Interviewer: The target is a DUF1579 domain-containing protein from Devosia: MPNHVTVFAILAAALVFTDAAEGKSASRLDLSEWVGEWSASDEQMLTVSLPEKKTLLFEGYATYGANDPDRVASGGVNMGEFSVRVPSSWITDDNEIAFAVGSEGEAIPVDEAEEYDCVIEMRLDWNINWIDVVDNRMCGGLNVSFTGQYEWVVE

The starting minibinder is: MRELVEKVLEKFYSLRSVIEELMEPLTDEADKDVVKNAFNQISEALAEAIANRDTEEGRRMLVHLKHDIKYFKRIALFMLERERRR

Modelled complex:
Amino acid sequence: MPNHVTVFAILAAALVFTDAAEGKSASRLDLSEWVGEWSASDEQMLTVSLPEKKTLLFEGYATYGANDPDRVASGGVNMGEFSVRVPSSWITDDNEIAFAVGSEGEAIPVDEAEEYDCVIEMRLDWNINWIDVVDNRMCGGLNVSFTGQYEWVVE
Amino acid sequence: MRELVEKVLEKFYSLRSVIEELMEPLTDEADKDVVKNAFNQISEALAEAIANRDTEEGRRMLVHLKHDIKYFKRIALFMLERERRR
């Protein structure tokens, strides 16, 4: 007996209204898992802190060419940095957060970003203490990228 | 686009002024070479980016140069302050 409900259905899109979207706000424990110093390479550092109860401060620093003696000697090292306060409510249930960086260092929703704004996306994987970062390469000077797998720095 | 070019040029001329001021007291030859080379690289890249300002690549380069100029100026100002304390 075929049940061919031709469902276009649809399309739908309705996917957006899953109850998962109503997910719980980040717990205090979840936020503390973000906190610390993180490094993806000798030239890519990220510091995350909680200056306020529901606000994360993301501070990134990256260079390009700092490990190349010829570029250092010729002034060919490029840099980038960001310092952005982001509401913890922007963290999804999958431990992902994304923002653009405004001219005053404010967090801007990605869908409100202008062309060439610095855009940063991050995902915390607490099982292995990684933060995966992807940027749009507009966050610093030439060739600077924050993209990488950031491991927690044990002091 | 004209606004972006004008903004980057304004920052470039500000940097050039600081570099000109820095080069007089700066005595370390390696530091002089780094500063001159870095400034020349920015200057050449800026001219090329302006020449290509109507392309996506040119506009992206202008944004990169805005960042590079900002950070170089910060370094140049630090070096100038250090030289003035000697």

Every structure and outcome here reflects how a computational model sees the interface, and none is a measurement.

What happens with D68M, Y71L and I75W in the binder's third helix?

Designer: They are predicted to diminish binding sharply. Originally, D68 hydrogen-bonds to target N78 and the L142 backbone, Y71 lies across target M79, G80 and E81, and I75 touches M79. The variant finds no reliable placement. Losing polar groups may matter, but no single change can be blamed.

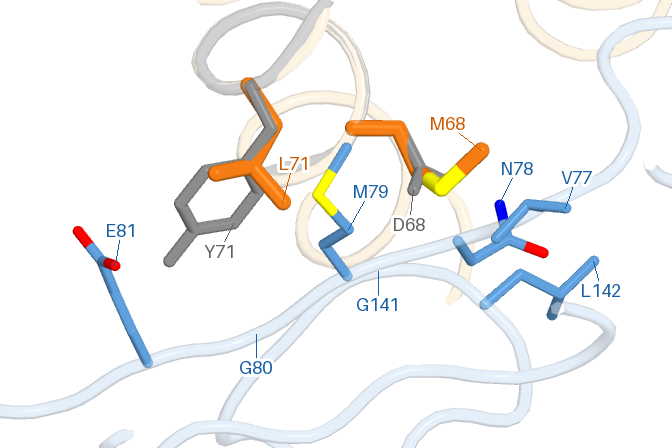
D68M and Y71L overlaid on the earlier pose near target N78, E81 and L142, with old side chains gray, new ones orange and target residues blue. The close-ups each come from a single predicted structure, whose polar contacts are dashed; only those that persist from model to model count as bonds in the text.

Interviewer: What about V34L, in the second helix?

Designer: Predicted binding is about the same. Valine rests against target A73, while the longer leucine meets G75 instead, apparently an even trade. The starting sequence remains the working design.

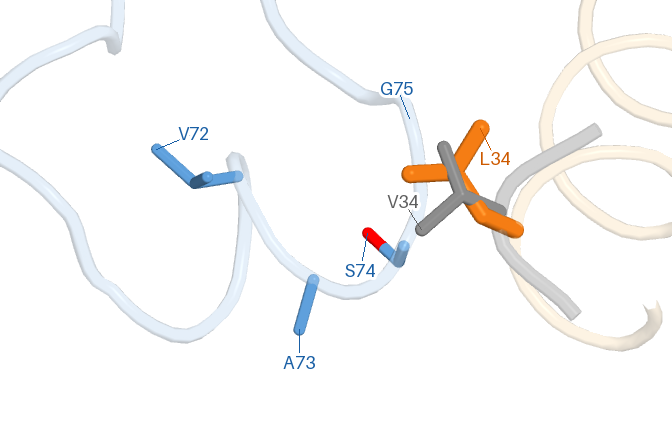
V34L beside target A73 and G75.

Interviewer: And E56K, M61G and V63L together?

Designer: That design is expected to be a much weaker binder. Binder E56 and V63 normally touch target Y116, and M61 touches target L142, but now no convincing complex forms. Glycine removes a hydrophobic side chain and may loosen the third helix, though its effect isn't isolated.

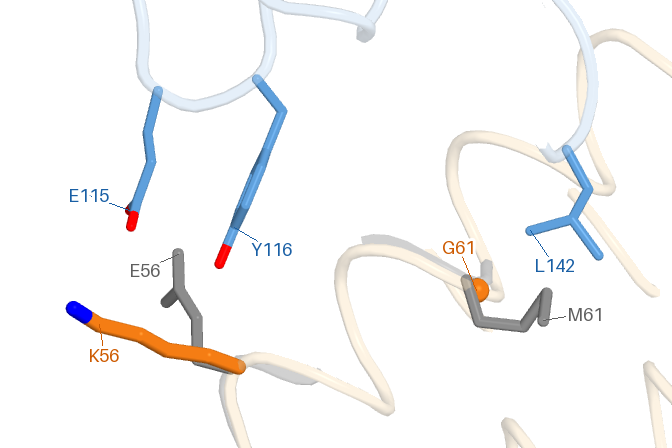
E56K and M61G overlaid on the earlier pose near target E115, Y116 and L142.

Interviewer: How does H67Y fare?

Designer: It is predicted to boost binding. Histidine, on the third helix, touches only G140 in a target loop, whereas tyrosine covers C139 too. Glycine leaves the loop's backbone exposed, which may suit a larger flat ring. H67Y enters the working design.

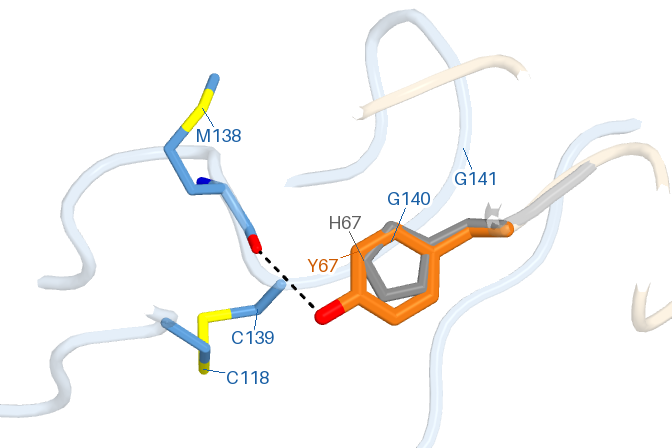
H67Y near target C139 and G140, with the old binder overlaid on the new pose.

Interviewer: What does A38V do in the second helix?

Designer: It leaves expected binding essentially unchanged. Both residues sit against target G75, but the binder shifts, so its V34 gains contact with target S74 while its Q41 loses a hydrogen bond there. Those effects may cancel, and alanine stays.

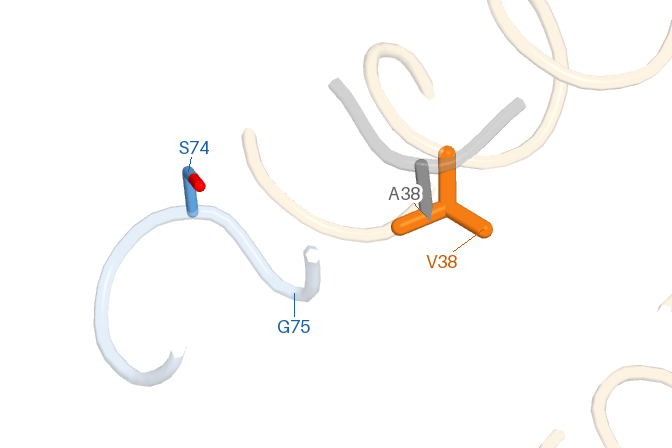
A38V beside target S74 and G75.

Interviewer: And V34A?

Designer: This is expected to be a weaker binder, so valine stays. Alanine still touches target A73, and the contacts alone don't explain the drop. Since leucine is tolerated, some hydrophobic bulk may be useful.

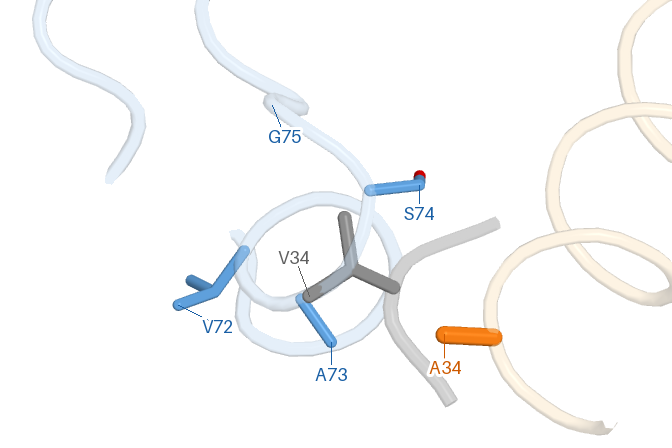
V34A beside target A73 and S74.

Interviewer: What comes of combining N37T, R59V and D68N?

Designer: They are predicted to diminish binding greatly and are dropped. Binder residue 37 loses its contact with target S74, and valine touches target Y116 without arginine's hydrogen bond. Binder N68 only grazes target N78, G141 and L142, losing both of aspartate's hydrogen bonds. Binder A38, Q41 and V63 lose contacts too. Aspartate may be the better acceptor here, but the changes can't be separated.

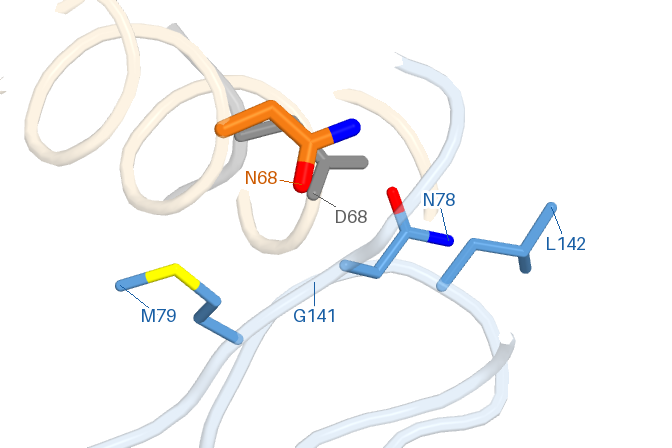
D68N near target N78, G141 and L142.

Interviewer: How about E56F alone?

Designer: Expect a far weaker binder. Glutamate touches and hydrogen-bonds to target Y116, despite lying near the negative E115. Phenylalanine removes that possible repulsion, yet the design has no dependable docking position, so the cause is unclear. Glutamate stays.

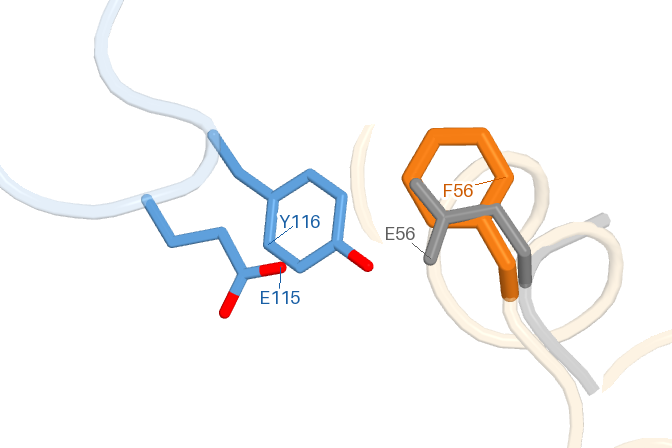
E56F overlaid on the earlier pose near target E115 and Y116.

Interviewer: And H64N, in the third helix?

Designer: It is predicted to diminish binding severely. Histidine nestles against target M138, G141 and L142 and hydrogen-bonds to the G140 backbone. With asparagine the binder's placement becomes uncertain, perhaps because it relies on the ring's packing in this sequence. The working design stands.

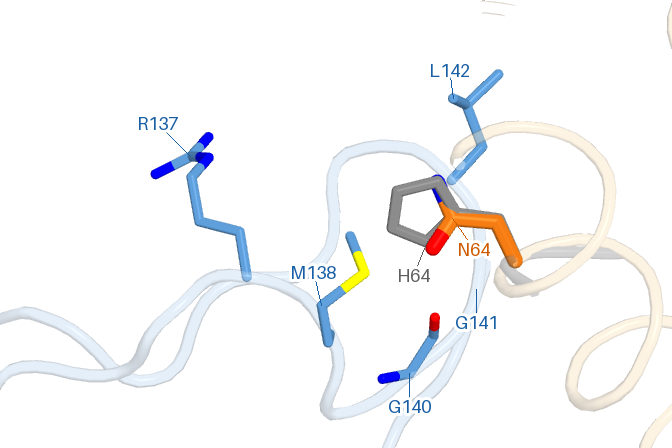
H64N overlaid on the earlier pose near target M138, G140 and L142.

Interviewer: What about A38G, Q41H and H64N together?

Designer: This design is expected to be a stronger binder, and all three changes carry forward. Binder N64 hydrogen-bonds to the backbone of target R137 as well as G140, and still touches G141 and L142. Binder R60 gains a hydrogen bond to the target's N136 backbone, and binder L65 meets L142. Meanwhile G38 and H41 only skim the target around S74 and G75, giving up their predecessors' packing and hydrogen bond.

Since H64N alone fares badly, context matters. A looser fit along the second helix may let the third settle where asparagine's amide can pair with the loop backbone.

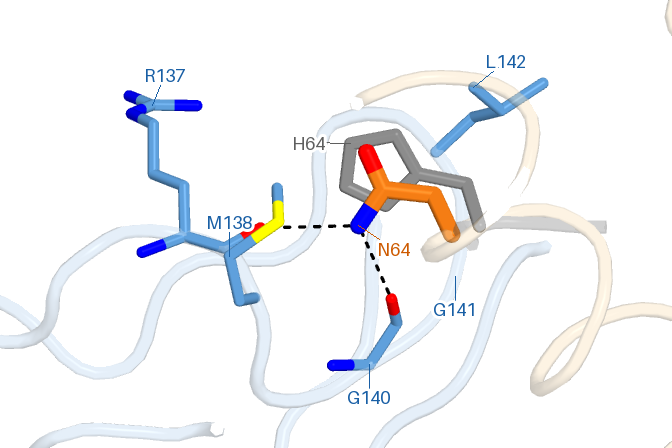
H64N among target R137, G140, G141 and L142.

Interviewer: What does R60I do on that third helix?

Designer: Predicted binding holds about level, so arginine stays. Isoleucine trades contacts with target Y116, M138 and N136 for packing against R137. Binder E57 gains a salt bridge to R137 and binder L4 reaches Y116, while binder E56 and R59 lose their hydrogen bonds to Y116. Gains and losses seem to balance.

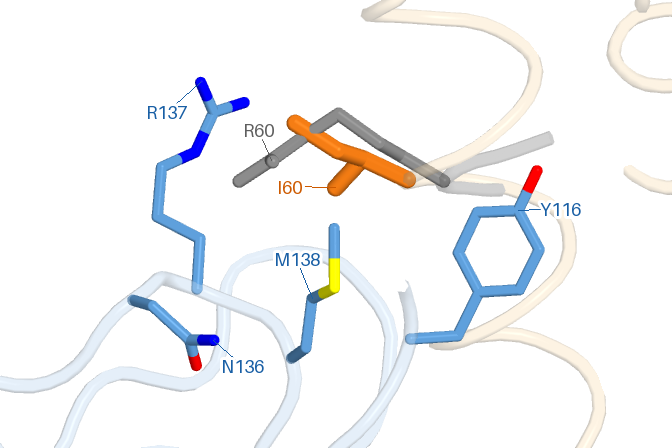
R60I near target Y116, N136, R137 and M138.

Interviewer: And V34I, Y67R and R74V?

Designer: A much weaker binder is expected, and none is kept. In the working design, V34 touches target A73, Y67 covers target C139 and G140 and bonds to the M138 backbone, and R74 forms a salt bridge with target E81. The variant has no trustworthy bound arrangement. Losing the ring or the charge pair could each contribute.

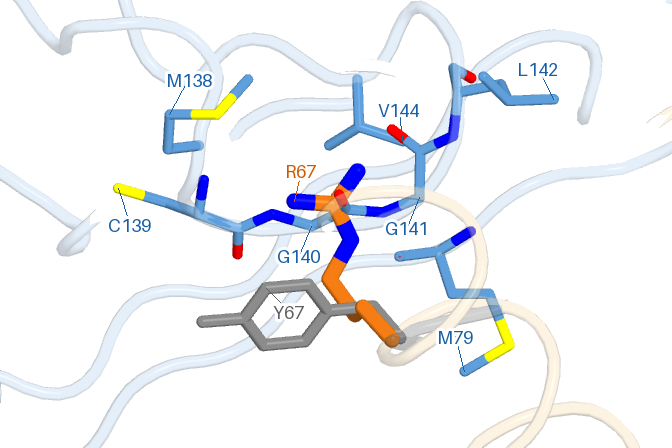
Y67R overlaid on the earlier pose near target M138, C139 and G140.

Interviewer: How does Y67E fare?

Designer: That change is predicted to diminish binding, so tyrosine remains. Glutamate touches target G140 but loses C139 and the hydrogen bond to M138. Like the comparison with histidine, this suggests a broad aromatic ring suits the loop.

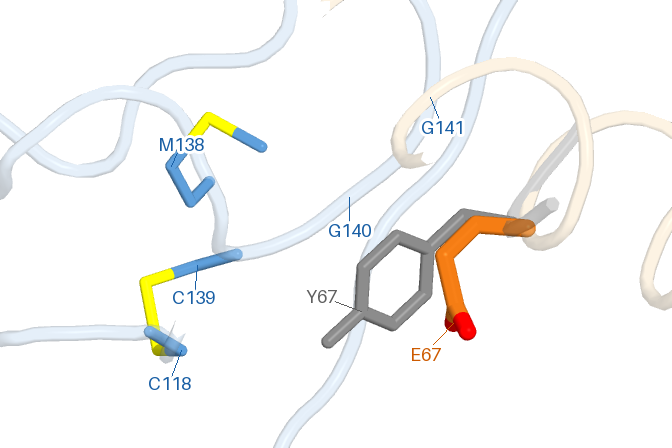
Y67E beside target M138, C139 and G140.

Interviewer: What about N37G, in the second helix?

Designer: It is predicted to boost binding and joins the working design. Asparagine leans on target S74, whereas glycine hardly reaches it. Less contact doesn't itself explain a gain, though removing the side chain may relieve crowding.

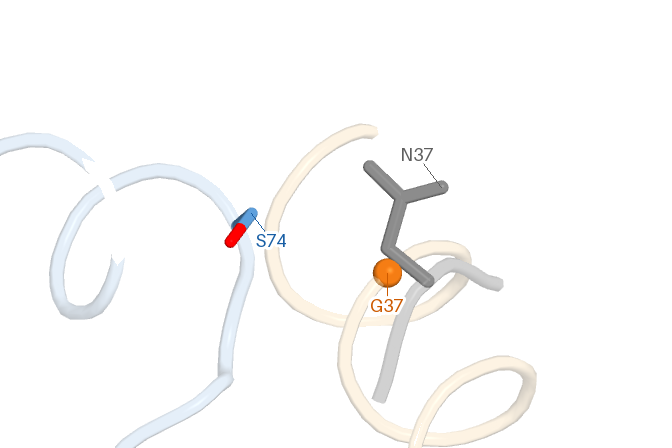
N37G beside target S74.

Interviewer: And K36S, D54N and R59I?

Designer: Expected binding is much the same, so they aren't adopted. Binder positions 36, in the second helix, and 54, in a loop, make no lasting target contact before or after. Isoleucine still touches target Y116, without arginine's hydrogen bond. Binder E56 loses its contacts with Y116, while binder Y67 gains packing against target M138, perhaps compensating.

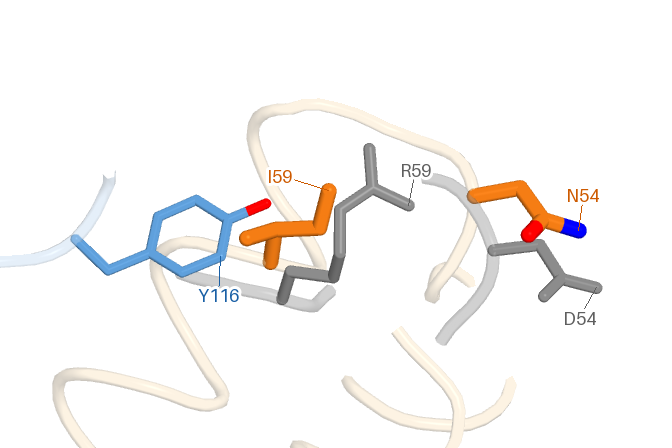
R59I and D54N, shown with target Y116.

Interviewer: Which design comes out best overall?

Designer: The one carrying N37G, A38G, Q41H, H64N and H67Y: MRELVEKVLEKFYSLRSVIEELMEPLTDEADKDVVKGGFNHISEALAEAIANRDTEEGRRMLVNLKYDIKYFKRIALFMLERERRR

It is expected to be a much stronger binder than the start, and its interface is modelled with confidence.

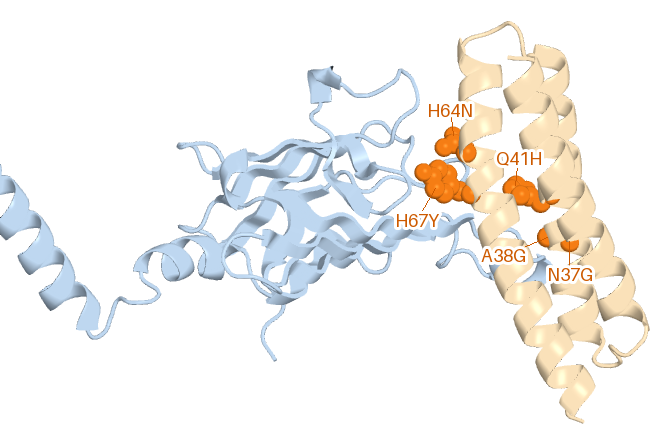
The whole final complex, with the target pale blue, the binder pale orange and side chains that differ from the start as orange spheres.

Interviewer: So what does this target want from a binder?

Designer: The predictions favor a helix lying along the target's N136 to L142 loop and N78 to E81 strand. On the binder, that means tyrosine at 67 to cover the loop, aspartate at 68 for hydrogen bonds, and asparagine at 64 when accompanied by G38 and H41. The best design also keeps hydrophobic M61, V63 and L65 against the loop, Y71 and I75 on the strand, and R74 opposite target E81, though none is tested alone.

Near target S74 and G75, the predictions favor small binder residues: glycine at 37 and, within its combination, at 38, whose backbone hydrogen-bonds to that of S74. Binder positions 59 and 60 appear to tolerate isoleucine. The changes to avoid are V34A, E56F, Y67E, H64N by itself, and combinations that strip several of the third helix's contacts at once.